Student: A phenylalanine on one of the target's helices stands out, with side chains from two binder helices gathered around it. The target is ribosomal silencing factor RsfS from Desulfobulbaceae bacterium A2: MPPPGPPAPDPRQDSAALARLCVQAGEDAKALDCCILDLRGLVWYADYFVLMSGGSTRHVQGLTEAVEKALRAHGMKPRHREGQGDGHWVLLDCEDVVVHIFYRETREFYNLDGLWHDAPRLSLTAEDAGPAGTGA

The starting minibinder, our first incumbent, is: NKIKEEYKKLLKEMLKILDEAIELAEEIEKSGKYDKKKEYLQKIKEGAKELKKILSDILKKDIKISKTKFIQYQHKAASFERMLKEIAQ

Tutor: That is the target's F109. The binder's third helix runs from there across the target's strands to its Y45 loop. Every structure and effect here comes from computational prediction, not measurement.

Student: The binder's K67 hydrogen-bonds to the backbone of target Y45 and E95 and pairs with D93, while its Q72 rests against W89 and L91. Do K to F at position 67 and Q to K at position 72 undermine the incumbent?

Tutor: Yes, predicted binding weakens. K72 gains a salt bridge with target E82, but F67 loses the lysine's polar bonds, which may outweigh that.

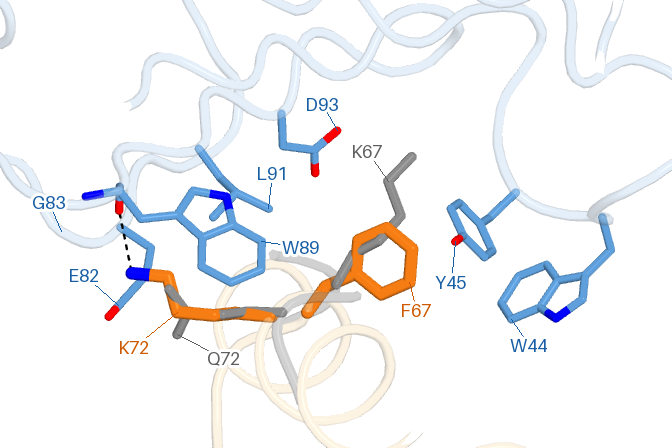
K to F at position 67 and Q to K at position 72 near target Y45, E82 and D93, with old side chains gray, new ones orange and target residues blue. Only one of the repeated predictions is pictured each time, with dashes for its possible hydrogen bonds; the text counts only contacts that most of the models share.

Student: Binder I44 touches target F109. What's the verdict on I to R at position 44?

Tutor: Unfavorable: weaker predicted binding. R44 hydrogen-bonds to F109's backbone, but binder F80 and M83 lose touch with that residue. The arginine probably disturbs a hydrophobic cluster.

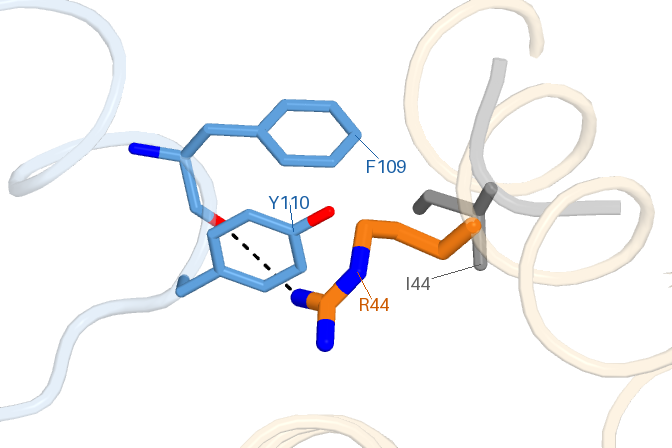
I to R at position 44, with target F109 and Y110.

Student: Binder S79 hydrogen-bonds to the backbone of target Y110. Explain what S to H at position 79 does.

Tutor: It greatly impairs modelled binding. H79 bonds to F109's backbone instead, and binder Y40, I44 and F80 come away from F109. The ring seems too bulky here.

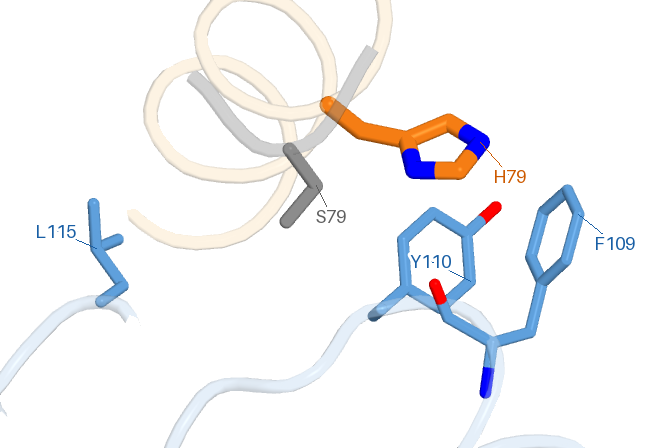
S to H at position 79, with target F109, Y110 and L115.

Student: Binder E6 has no lasting target contact, and R82 leans on target L115. What would you expect from E to P at position 6 with R to Y at position 82?

Tutor: Stronger binding, probably, and this mutant becomes the incumbent. P6 stays off the target and Y82 still meets L115. An aromatic ring may suit that leucine, but the contacts don't settle which replacement helps.

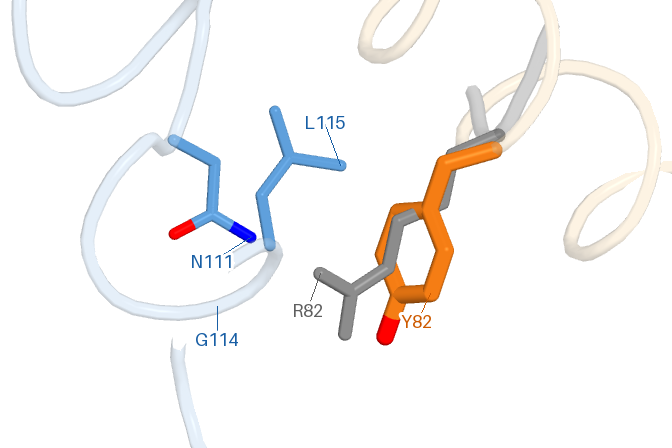
R to Y at position 82, with target N111, G114 and L115.

Student: Binder K67 pairs with target D93, and Q74 hydrogen-bonds to Y45. Do K to E at position 67 and Q to Y at position 74 undermine the incumbent?

Tutor: Yes, severely, in the prediction. The binder shifts, and Y74 finds no stable partner. E67 pairs with the target's R79 but lies near the negative D93. Repulsion and lost hydrogen bonds could both contribute.

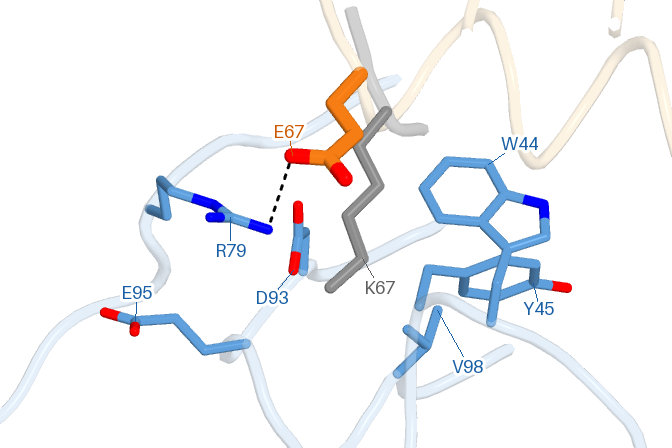
K to E at position 67, with target Y45, R79, D93 and E95.

Student: Binder Y7 touches target W44, and A78 touches L115. What's the verdict on Y to T at position 7 with A to R at position 78?

Tutor: Indifferent: no real predicted change, so the incumbent stays. T7 loses W44, while R78 keeps L115. Both positions may be tolerant, or their effects may cancel.

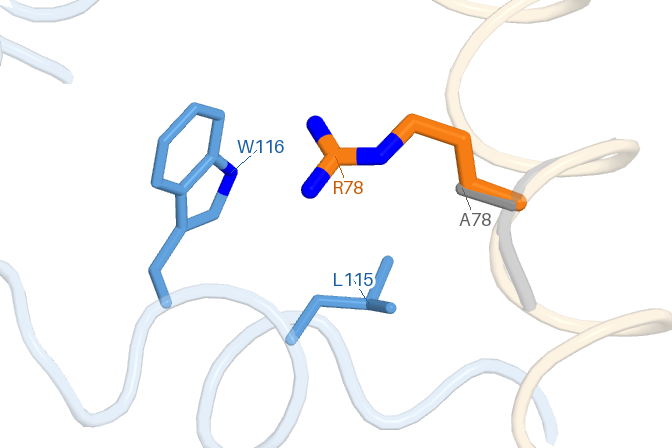
A to R at position 78, with target L115 and W116.

Student: Binder T68 hydrogen-bonds to target H80 and touches L91 and D93; K69 lies against E82. Explain what T to H at position 68 and K to Y at position 69 do.

Tutor: They sharply impair predicted binding, leaving no reliable placement of the binder. Crowding at 68 or losing the positive charge beside E82 could be responsible.

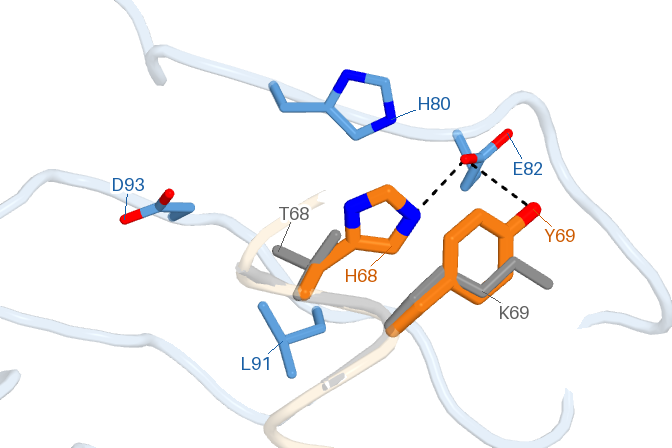
T to H at position 68 and K to Y at position 69, with target H80, E82, L91 and D93.

Student: Binder E39 makes no regular contact, while I71 nestles among target Y45, L91 and V98. What would you expect from E to R at position 39 with I to T at position 71?

Tutor: Much weaker binding, likely, with no trustworthy bound arrangement. A smaller, polar threonine in that hydrophobic patch is my suspect, though the replacements aren't separated.

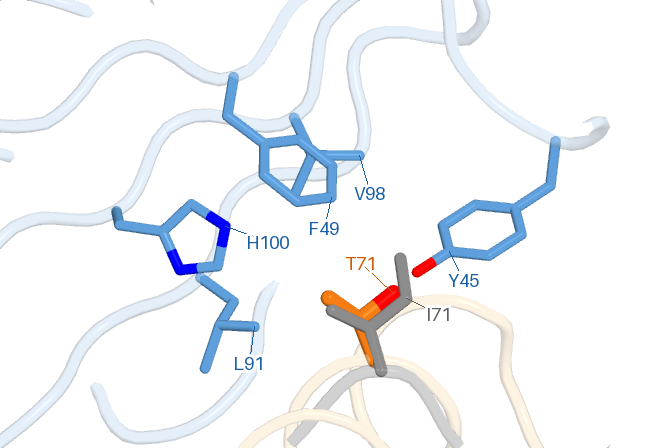
I to T at position 71, with target Y45, F49, L91 and V98.

Student: Back to binder K67, held by target Y45, D93 and E95. Does K to R at position 67 undermine the incumbent?

Tutor: Yes, computed binding drops. R67 keeps the backbone bonds and salt bridge but approaches the target's positive R79, and binder F70 and I71 lose Y45 and V98 respectively. Those contacts also vanish in the F67 and E67 mutants, suggesting that lysine's shape matters alongside its charge.

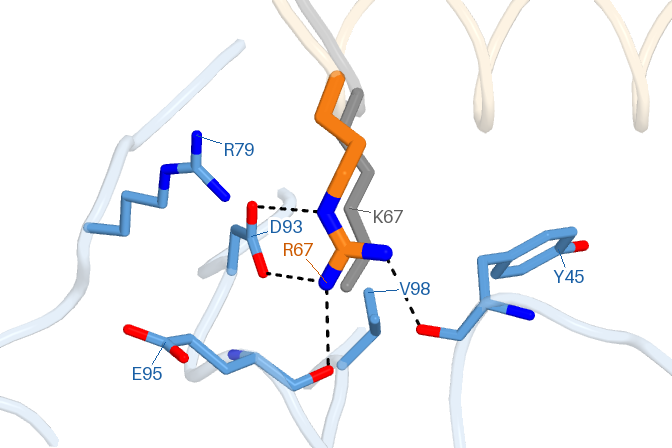
K to R at position 67, with target Y45, R79, D93 and E95.

Student: Binder I71 sits in its hydrophobic patch, and H75 touches target F49 and L112 and hydrogen-bonds to W116. What's the verdict on I to D at position 71 with H to F at position 75?

Tutor: Very unfavorable: far weaker predicted binding, and no dependable complex. Aspartate would bury a charge and phenylalanine cannot make histidine's hydrogen bond, so either might be the cause.

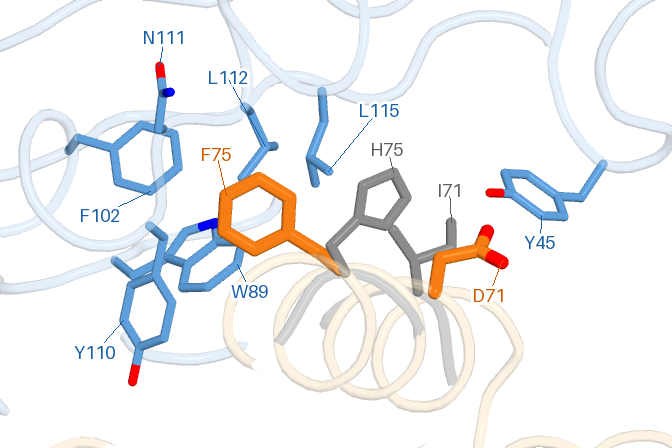
I to D at position 71 and H to F at position 75, overlaid on the earlier design's pose, with target Y45, W89 and L112.

Student: Binder K43 touches target F109, and Q72 touches W89 and L91. Explain what K to R at position 43 and Q to K at position 72 do.

Tutor: They enhance predicted binding, giving a new incumbent. R43 stays against F109. K72 keeps glutamine's neighbors, adding a salt bridge to E82 and a hydrogen bond to W89's backbone. That plausibly helps, though neither replacement appears alone.

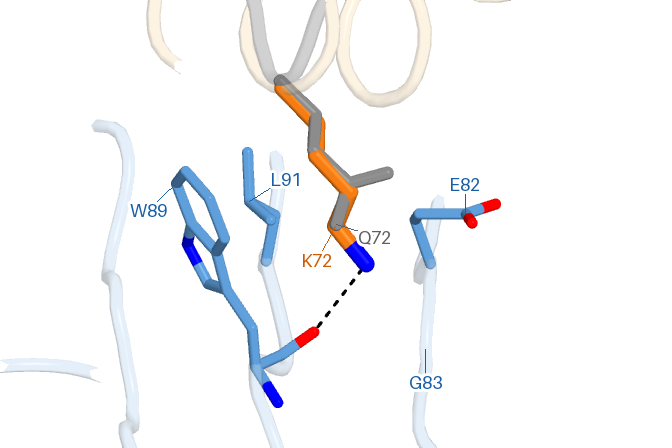
Q to K at position 72, with target E82, W89 and L91.

Student: With binder I71 still against target Y45, L91 and V98, what would you expect from I to L at position 71?

Tutor: Far weaker binding, likely; the binder has no convincing position on the target. Leucine is similarly hydrophobic but branches differently, so this patch apparently demands isoleucine's shape.

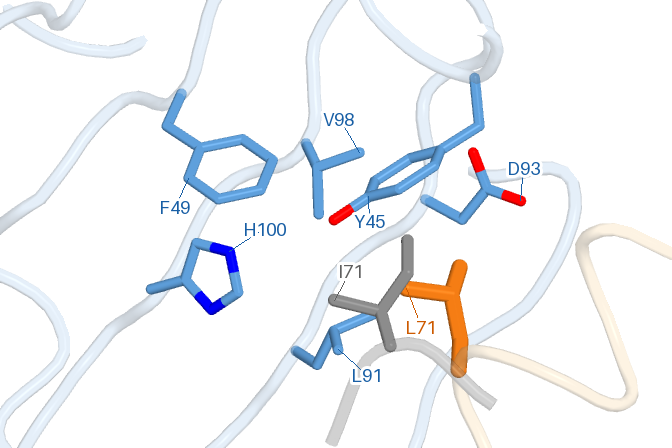
I to L at position 71, with target Y45, F49, L91 and V98.

Student: Binder F80 lies against target F109 and Y110. Does F to N at position 80 undermine the incumbent?

Tutor: Yes, modelled binding falls. N80 holds neither residue, presumably because a short amide cannot replace a broad aromatic surface.

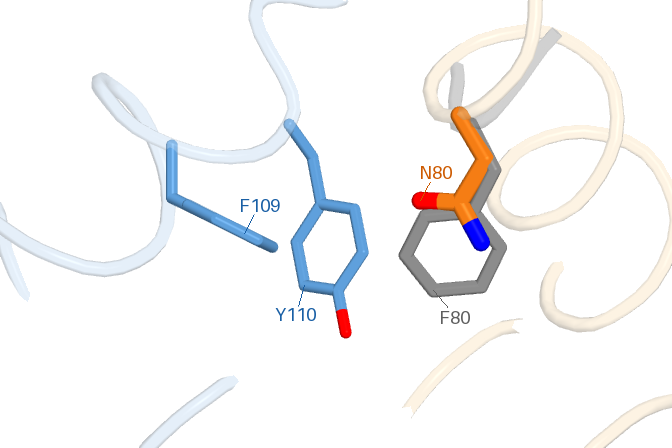
F to N at position 80, with target F109 and Y110.

Student: Binder M83 also touches target F109. What's the verdict on M to N at position 83?

Tutor: Favorable: stronger predicted binding, and this mutant takes over as incumbent. N83 hydrogen-bonds to target N111 and Y110's backbone, while binder Y82 gains H117 and a bond to G114's backbone. Unlike at position 80, asparagine here finds polar partners, which probably repay the lost F109 contact.

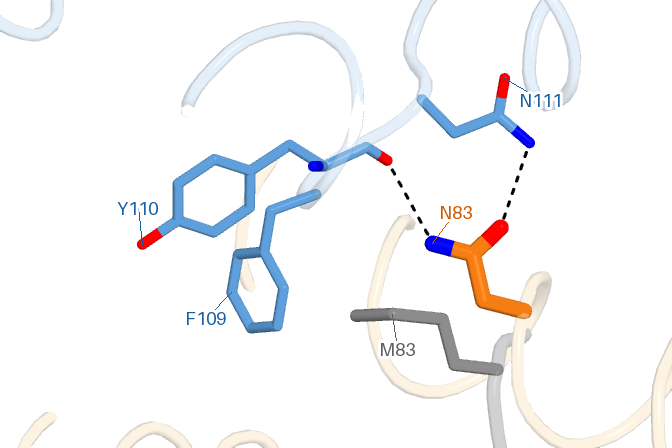
M to N at position 83, with target F109, Y110 and N111.

Student: Binder K72 engages target E82, W89 and L91, and A78 touches L115. Explain what K to S at position 72 and A to G at position 78 do.

Tutor: They impair computed binding, so the incumbent stands. S72 only grazes W89 and L91, the salt bridge is gone, and G78 hardly reaches L115. Glycine may also loosen the helix; the blame can't be divided.

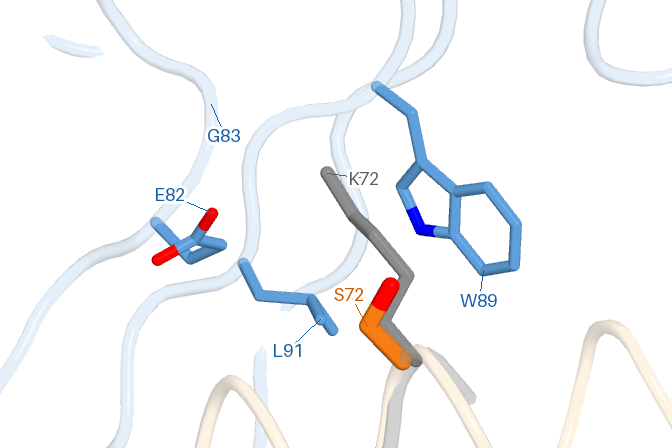
K to S at position 72, with target E82, W89 and L91.

Student: Binder D57, in the second helix, has no persistent target contact. What would you expect from D to N at position 57?

Tutor: Roughly unchanged binding, probably because N57 is also clear of the target. The replacement isn't kept.

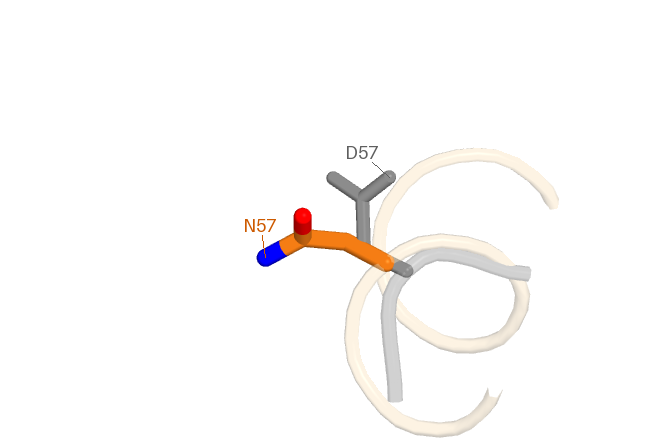
D to N at position 57, with no target residue close enough to draw.

Student: Which design comes out best?

Tutor: The incumbent carrying P6, R43, K72, Y82 and N83. It is predicted to bind far better than the start, with a confidently modelled interface in which R43 also pairs with target E105. Its sequence is: NKIKEPYKKLLKEMLKILDEAIELAEEIEKSGKYDKKKEYLQRIKEGAKELKKILSDILKKDIKISKTKFIKYQHKAASFEYNLKEIAQ

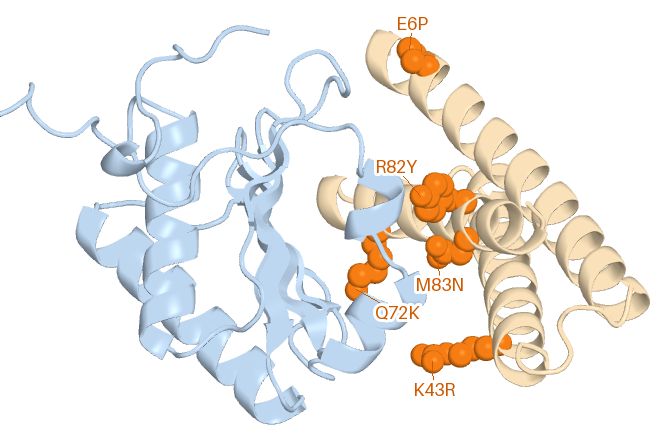
The final complex, with the target pale blue, the binder pale orange and side chains that differ from the start as orange spheres.

Student: So what does this target want from a binder?

Tutor: The predictions favor a closely fitted third helix, with isoleucine at 71 against target Y45, L91 and V98, lysine at 67 for D93 and the nearby backbone, and a small serine at 79 for Y110's backbone. They favor hydrophobic I44 and F80 around target F109, and asparagine at 83 beside N111.

On evidence from paired replacements only, they also favor binder K72 reaching target E82, R43 beside F109, Y82 against L115, and keeping T68, K69, Q74 and H75. They disfavor bulk at 79, arginine at 44, a short polar residue at 80, and even conservative replacements at 67 and 71.